Our target was a DUF1917 domain-containing protein from Ktedonobacter racemifer, possibly just one domain of it: MKEELIQYGASYDGVWSWALAEKQEGTSRTGKWMFWPKSEGAIPIWRTICELTRSHQLGIQAKMRVEKRDETDALLICVYTRDSEDVEDLQRIVDILREKVPPHYFLLYKEDTMKRRNADRRLCKWCVYPNQRTIHVDS

Our starting binder was a nanobody of 117 residues: QVQLQESGGGLVEAGGSLRLSCLGSGLTLSGNPIGWFRQAPGKEREFVASIVLSSGGTNYADSVKGRFTISRDNAKNTVYLQMSSLKPEDTAVYYCAGMDRDRQAVWGQGTQVTVSS

Modelled complex:
Amino acid sequence: MKEELIQYGASYDGVWSWALAEKQEGTSRTGKWMFWPKSEGAIPIWRTICELTRSHQLGIQAKMRVEKRDETDALLICVYTRDSEDVEDLQRIVDILREKVPPHYFLLYKEDTMKRRNADRRLCKWCVYPNQRTIHVDS
Amino acid sequence: QVQLQESGGGLVEAGGSLRLSCLGSGLTLSGNPIGWFRQAPGKEREFVASIVLSSGGTNYADSVKGRFTISRDNAKNTVYLQMSSLKPEDTAVYYCAGMDRDRQAVWGQGTQVTVSS
Repeated sequence: MKEELIQYGASYDGVWSWALAEKQEGTSRTGKWMFWPKSEGAIPIWRTICELTRSHQLGIQAKMRVEKRDETDALLICVYTRDSEDVEDLQRIVDILREKVPPHYFLLYKEDTMKRRNADRRLCKWCVYPNQRTIHVDS
Repeated sequence: QVQLQESGGGLVEAGGSLRLSCLGSGLTLSGNPIGWFRQAPGKEREFVASIVLSSGGTNYADSVKGRFTISRDNAKNTVYLQMSSLKPEDTAVYYCAGMDRDRQAVWGQGTQVTVSS
């Protein structure tokens, strides 16, 4: 599994497999949609995210954990967006994720530049509930 | 492990009120939402209301705003949905949902709400 997750990405930094949309740039307000596939089924999901990212259908880049963290079976995928206040782009990406990835995951959104105490680090700006497309405030 | 159990459903006349309860064990407190959903026969499950357990922040579907109130009692590991001014179109099985420690969705078994005209 780990080797396959690395193989589908454009690069591997020792923890994360990365997918890139070449010549895409973020603003000062970049952030990411986050969801957590289980190890079973992770490979086709990551392959899909990589293909969509490379074809410029998603955001500016994506990354995935290639090994479980802690004692959970969850593997984090981050789909980066260029601007956390560009709600139309955020919604466009959610719509694609709900169409191309199993729709039963929560989607949580966190800004990259948020500097907070440990409790605030868990707070997310937006969320989308399983099988839903509507973006809700999550703070 | 998170487990959710709904209660409080039943038969009520239009214009009436019900309070649903969602008893959780192992609920995640830090920034994770817990919410109510409903599913009418032949329809997709739809969002009703949510609350962030740590902050108390709430969200409502437009169809229930002003009529339903979500609240929490963290000491009792319980989330409530106070439903008022009920309409026949509110008839559905109501589910609560949250996340487990693997960030996977956890659903309760559901409680039937039937609003007669």

The site consisted almost entirely of target loops. It offered the aromatic residues Trp36, Phe106 and Tyr129, the charged Lys38, Arg122 and Asp138, and Leu108 on a strand. The nanobody met it with all three CDR loops and part of its framework. We will number residues sequentially along each chain, without an antibody scheme.

Nothing here was measured: every structure and every effect on binding was predicted by a model. A script chose the substitutions, each time applying them to the best design so far, the current lead.

## Design 1: positions 30, 102 and 103

The first design combined Ser30→Asp in CDR1 with Asp102→Tyr and Arg103→Pro in CDR3. In simulations, it bound far less favorably than the starting nanobody. Ser30 had hydrogen-bonded to the target's Arg122, while Asp102 and Arg103 had rested against its Thr72 and Trp36. The variant could not be placed reliably, so we could not single out a cause.

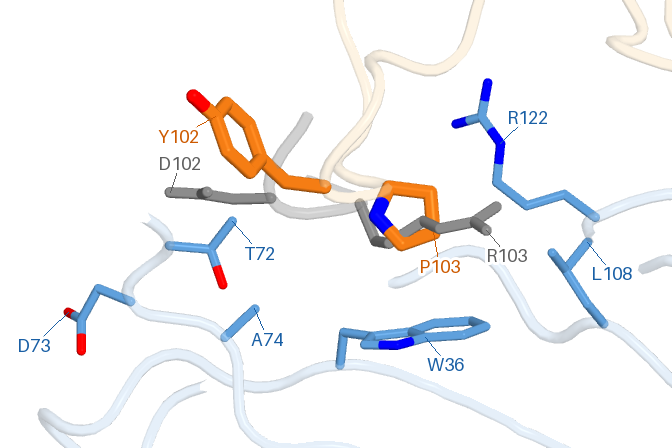
Asp102→Tyr and Arg103→Pro near the target's Trp36, Thr72 and Arg122, with old side chains gray, new ones orange and target residues blue. Dashes in these pictures mark polar contacts in a single prediction; a bond that most other predictions lack is treated as absent in the text.

## Design 2: position 57

With Gly57→Ser in CDR2, the nanobody was predicted to bind about as well as before. Glycine had only grazed the target's Ser139, whereas serine hydrogen-bonded to its backbone. However, framework Arg45 lost a backbone hydrogen bond to the target's Gln132, perhaps offsetting the gain. The starting design remained the current lead.

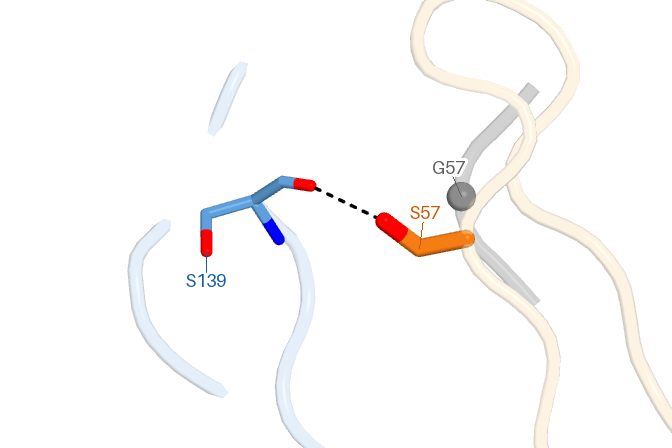
Gly57→Ser beside the target's Ser139.

## Design 3: position 29

Against the current lead, Leu29→Ser in CDR1 likely tied on predicted binding. Neither side chain touched the target consistently, which may explain the indifference. Binder Asn59 stopped resting against the target's His136, at no apparent cost, and the lead stayed the same.

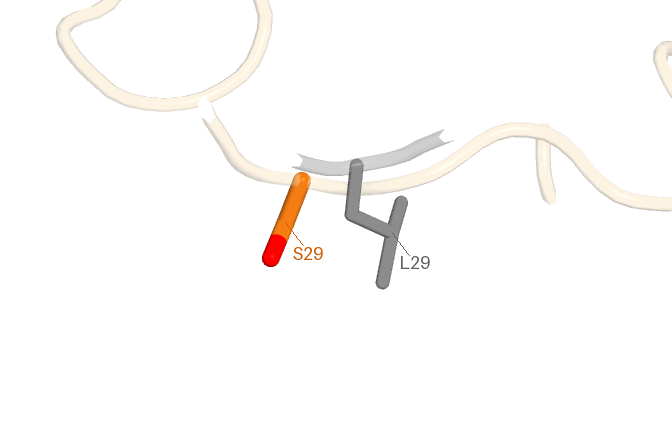
Leu29→Ser, with no target residue close enough to be drawn.

## Design 4: positions 29, 57 and 103

The variant carrying Leu29→Ser, Gly57→Ser and Arg103→Tyr was predicted to be a stronger binder than the current lead. Ser29 again had no lasting contact, and Ser57 again bonded to the backbone of target Ser139. Tyr103 took over arginine's place against target Trp36, where a flat ring could suit the tryptophan better than a flexible, charged chain.

Since each serine had been neutral alone, tyrosine was the likeliest contributor, though we could not exclude a joint effect. All three substitutions were carried forward.

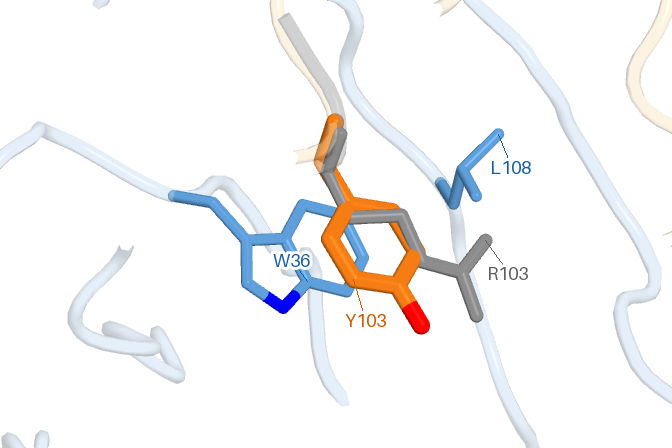
Arg103→Tyr near the target's Trp36 and Leu108.

## Design 5: positions 55, 57 and 102

Next came Ser55→Ile, Ser57→Leu and Asp102→Lys, a form that performed far worse than the current lead in the model. Both CDR2 serines had hydrogen-bonded to the backbone of target Ser139, and Asp102 to target Thr72. No dependable binding position emerged. Losing the hydroxyls may have hurt, as may putting a positive charge near the target's Lys38. The design was dropped.

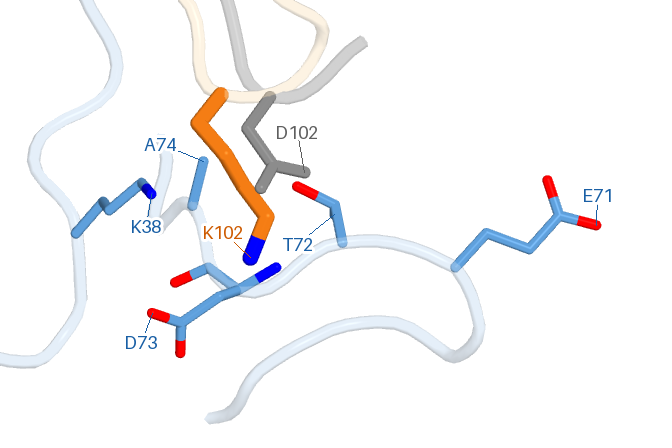
Asp102→Lys laid onto the earlier design's pose, near the target's Lys38, Glu71 and Thr72.

## Design 6: positions 33, 35 and 101

After Pro33→Phe and Gly35→Arg in CDR1, with Arg101→Lys in CDR3, the modelled interface was far less stable. Pro33 had nestled against the target's Phe106, Cys127 and Tyr129; phenylalanine lay against Arg122 instead. Where Gly35 had skimmed target Tyr129, arginine bonded to it and formed a salt bridge with Asp138. Lys101, replacing a largely unengaged arginine, made backbone hydrogen bonds with the target's Glu71 and Thr72.

Those contacts sound attractive, but the whole nanobody shifted, and its Phe37, Ser50 and Ala105 each lost packing. The added bulk may have displaced it, and the lead was unchanged.

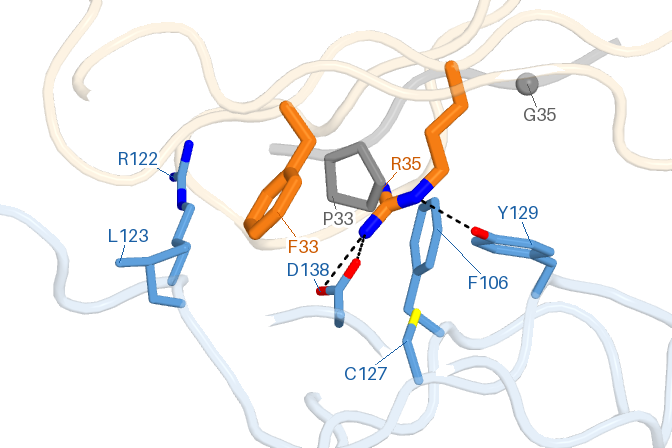
Pro33→Phe and Gly35→Arg near the target's Phe106, Arg122, Tyr129 and Asp138.

## Design 7: positions 50, 98 and 103

In simulations, the variant with Ser50→Gly, Gly98→Asn and Tyr103→Ile bound far less favorably than the current lead. Ser50 in CDR2 had hydrogen-bonded to target Tyr129, Gly98 in CDR3 had brushed Phe106, and Tyr103 had leaned on Trp36. With the new placement uncertain, a lost bond, crowding and a missing ring all remained possible causes. None of these substitutions was kept.

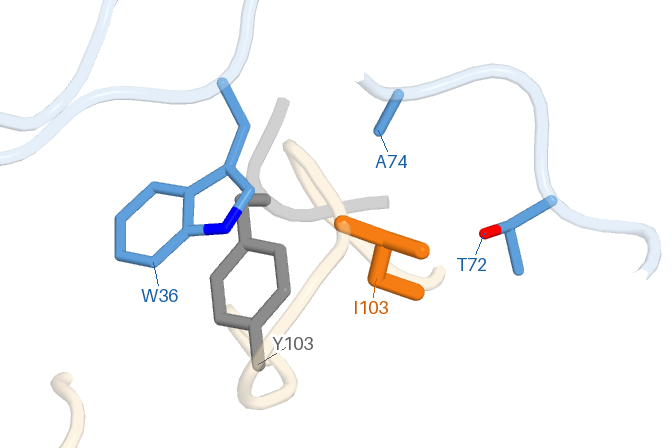
Tyr103→Ile near the target's Trp36, Thr72 and Ala74.

## Design 8: positions 102, 104 and 105

With Asp102→Ser, Gln104→Asn and Ala105→Thr together in CDR3, the nanobody was predicted to bind far worse. Asp102 had bonded to target Thr72, Gln104 had reached the backbone of Trp36 and lain along Lys38, and Ala105 had fitted against Phe106 and Pro130. The model settled on no trustworthy arrangement. These modest changes may have spoiled a fit that depended on side-chain length and shape, and they were discarded.

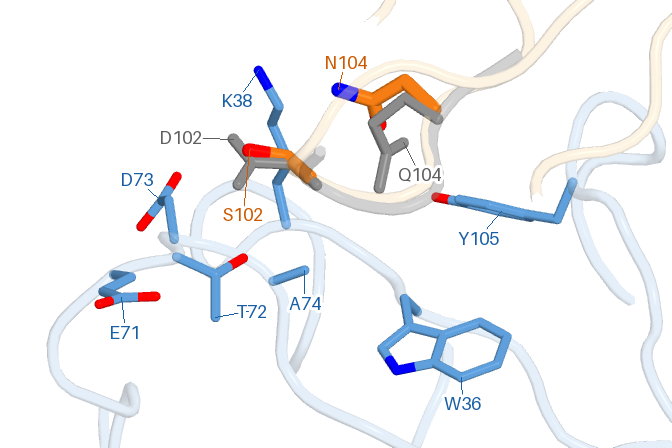
Asp102→Ser and Gln104→Asn laid onto the earlier design's pose, near the target's Trp36, Lys38 and Thr72.

## Design 9: position 103

On its own, Tyr103→Ile likely lost to the current lead on predicted binding. Isoleucine still touched target Trp36, and binder Asp102 picked up target Ala74, but binder Met99 came away from target Leu108. A branched hydrophobic side chain apparently could not stand in for the ring, so tyrosine stayed.

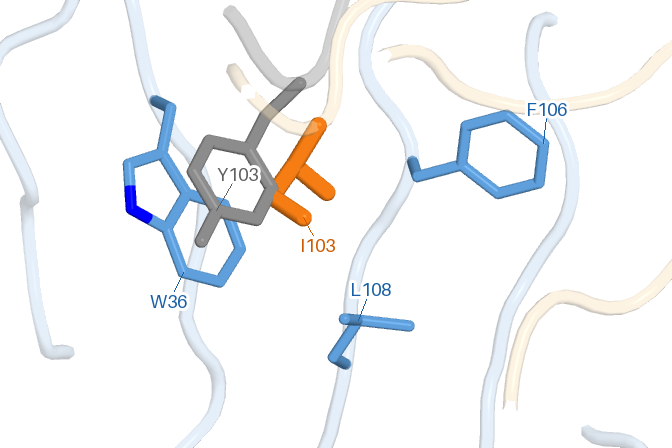
Tyr103→Ile near the target's Trp36, Phe106 and Leu108.

## Design 10: position 31

The Gly31→Asn variant, in CDR1, was about equal to the current lead in computed binding. Asparagine reached the target's Arg121, where glycine had made no regular contact. That extra touch seemed to be worth little and was not retained.

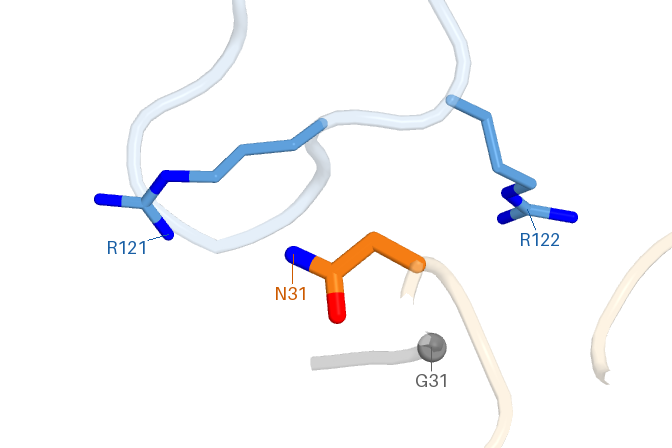
Gly31→Asn near the target's Arg121 and Arg122.

## Design 11: position 57

The Ser57→Arg form performed on a par with the current lead in the model. Arginine preserved the hydrogen bond to the backbone of target Ser139 and added packing against Val137 and Ser139. Since glycine and serine had also tied, this position looked tolerant. Serine stayed.

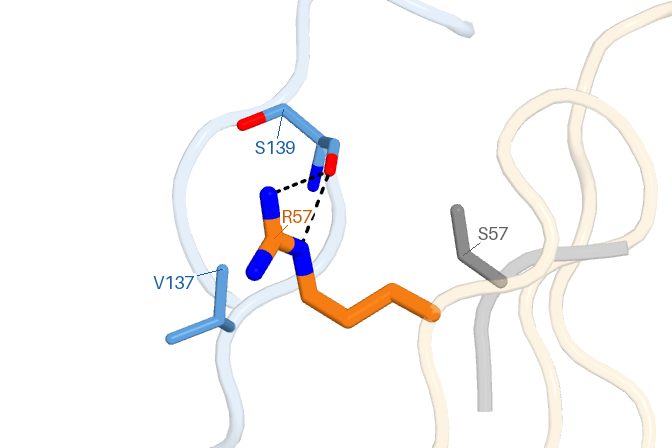
Ser57→Arg beside the target's Val137 and Ser139.

## Design 12: position 103

After Tyr103→Phe, the predicted interface was about as stable as before. Phenylalanine kept the contact with target Trp36 and also reached Arg121. Set beside the isoleucine result, this suggested that the ring mattered and the hydroxyl was dispensable. The current lead kept its tyrosine.

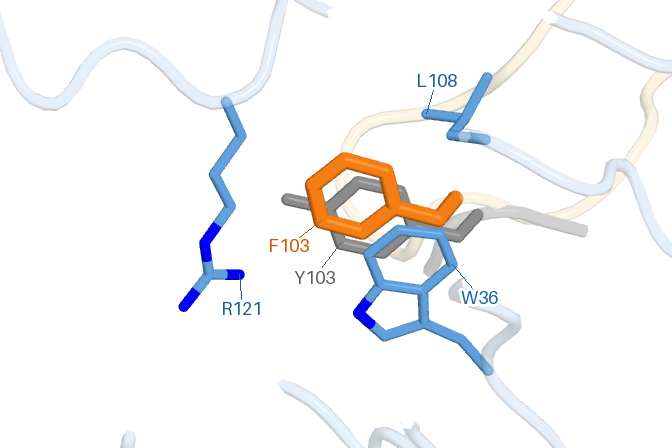
Tyr103→Phe near the target's Trp36, Leu108 and Arg121.

## Design 13: position 33

In simulations, the Pro33→His variant bound about as favorably as the current lead. Histidine held on to target Tyr129 and gave up proline's contacts with Phe106 and Cys127, gaining a hydrogen bond to Asp138. It looked like an even trade of packing for polar contact, and proline stayed.

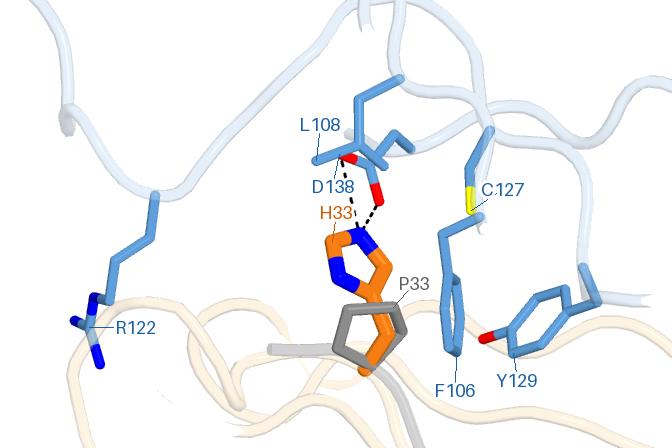
Pro33→His near the target's Phe106, Cys127, Tyr129 and Asp138.

## Design 14: position 35

With Gly35→Leu, the nanobody was expected to bind the target better. Glycine had hardly reached target Tyr129, while leucine sat against both Tyr129 and Phe106. It probably filled a gap beside those rings, without the length and charge of the arginine in design 6.

Around it, binder Asn32 and Asn59 gained hydrogen bonds to the target's Arg122 and His136, although binder Phe37 and Ala105 each gave up some packing. This became the current lead.

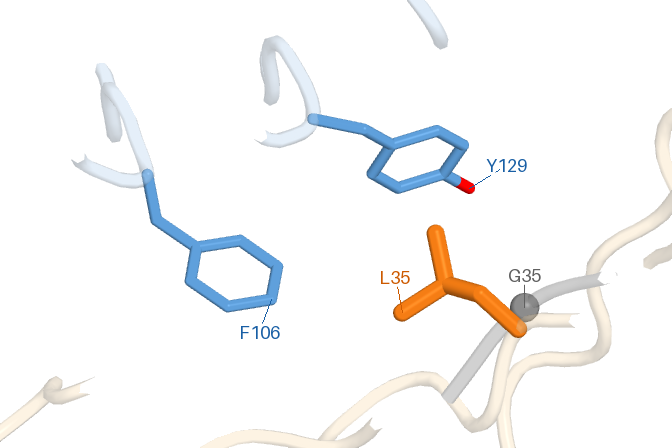
Gly35→Leu beside the target's Phe106 and Tyr129.

## Design 15: position 103

Against the current lead, Tyr103→Gly lost by a wide margin on predicted binding. Tyrosine had by now spanned the target's Trp36, Leu108 and Arg122, whereas glycine only skimmed Trp36 and Phe106. Removing the side chain probably left that surface uncovered and may have loosened CDR3. Tyrosine stayed.

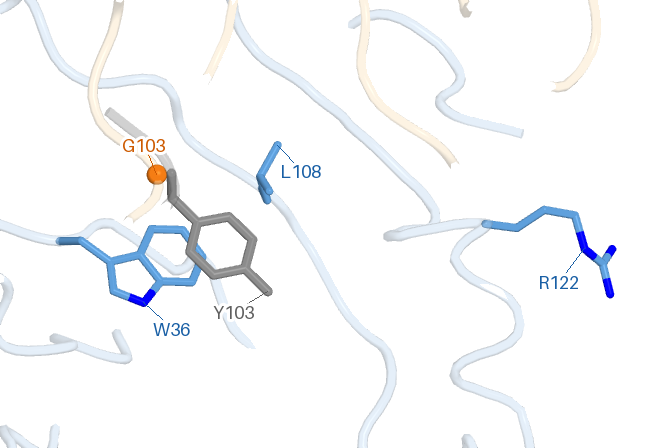
Tyr103→Gly near the target's Trp36, Leu108 and Arg122.

## Design 16: positions 32, 33 and 52

The variant with Asn32→Tyr and Pro33→Glu in CDR1, plus Val52→Leu in CDR2, was predicted to be a weaker binder than the current lead. Tyr32 touched target Arg122 but lost asparagine's hydrogen bond. Glu33 kept proline's contact with target Tyr129 and bonded to it, yet brought a negative charge close to Asp138. Leu52, like valine, stayed peripheral, and binder Asn59 lost its bond to target His136.

Repulsion was a reasonable suspect, though it was not isolated. The design was set aside.

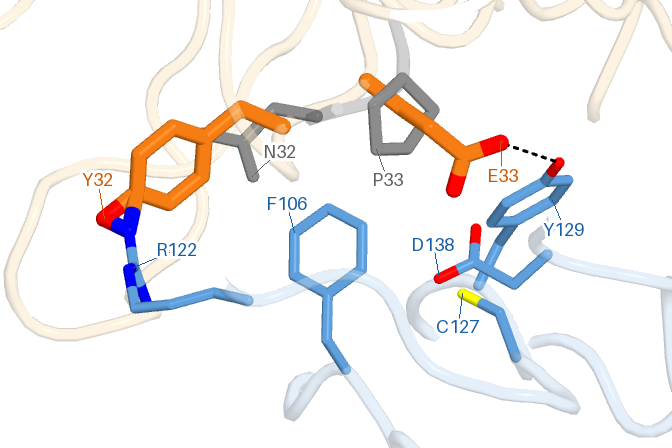
Pro33→Glu and Asn32→Tyr near the target's Arg122, Tyr129 and Asp138.

## Design 17: position 33

The Pro33→Arg form performed better than the current lead in the model. Proline had rested on target Tyr129. Arginine instead lay along Leu108, hydrogen-bonded to the backbone of Arg122 and formed a salt bridge with Asp138. A long, positive side chain plausibly suited this spot, where histidine had only tied and the designs containing glutamate or phenylalanine had lost.

Binder Ser29, Val52 and Ser57 also gained contacts, while Asn32 lost its bond to target Arg122 and Tyr103 withdrew from target Leu108 and Arg122. The substitution was kept.

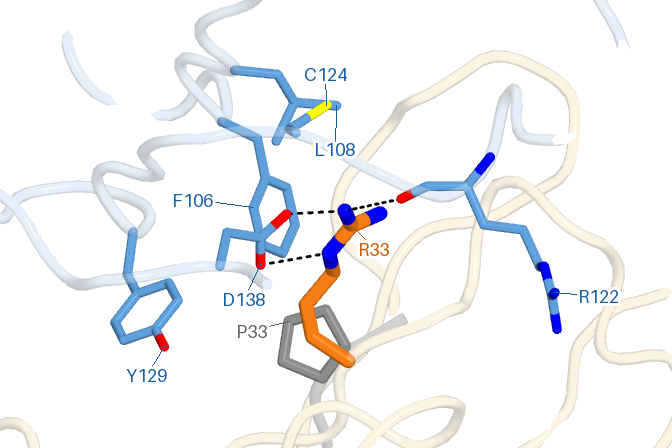
Pro33→Arg near the target's Leu108, Arg122, Tyr129 and Asp138.

## What the target asks of a binder

Design 17 was the best overall, carrying Leu29→Ser, Pro33→Arg, Gly35→Leu, Gly57→Ser and Arg103→Tyr. It was predicted to bind far better than the starting nanobody, with a confidently modelled interface.

Its sequence was: QVQLQESGGGLVEAGGSLRLSCLGSGLTSSGNRILWFRQAPGKEREFVASIVLSSGSTNYADSVKGRFTISRDNAKNTVYLQMSSLKPEDTAVYYCAGMDRDYQAVWGQGTQVTVSS

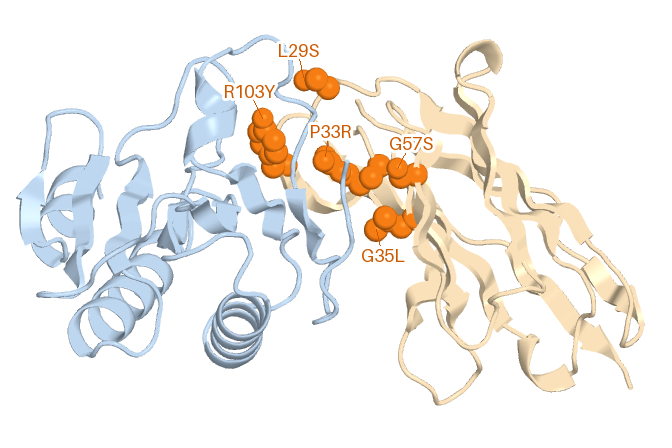
The final complex, with the target pale blue, the binder pale orange and side chains that differ from the start as orange spheres.

So what did the predictions favor? The clearest preferences were at three binder positions: arginine at 33 to pair with target Asp138, hydrophobic leucine at 35 against Phe106 and Tyr129, and an aromatic ring at 103 against Trp36. Positions 29, 31 and 57 accepted single substitutions with little effect.

Around that core, binder Phe47 and Met99 supplied packing, while Ser50, Ser55, Asn59, Asp102 and Gln104 supplied hydrogen bonds, with Asp102 finally forming a salt bridge to target Lys38. Every design that changed Ser50, Ser55, Asp102 or Gln104 fared far worse, though always alongside other substitutions, so keeping them is a precaution.

The predictions argued against isoleucine and especially glycine at 103. More tentatively, they disfavored a negative charge near target Asp138, and phenylalanine at 33 together with arginine at 35. Extra contacts alone were often no help: the modelled gains came where side-chain shape and charge appeared to match the target surface.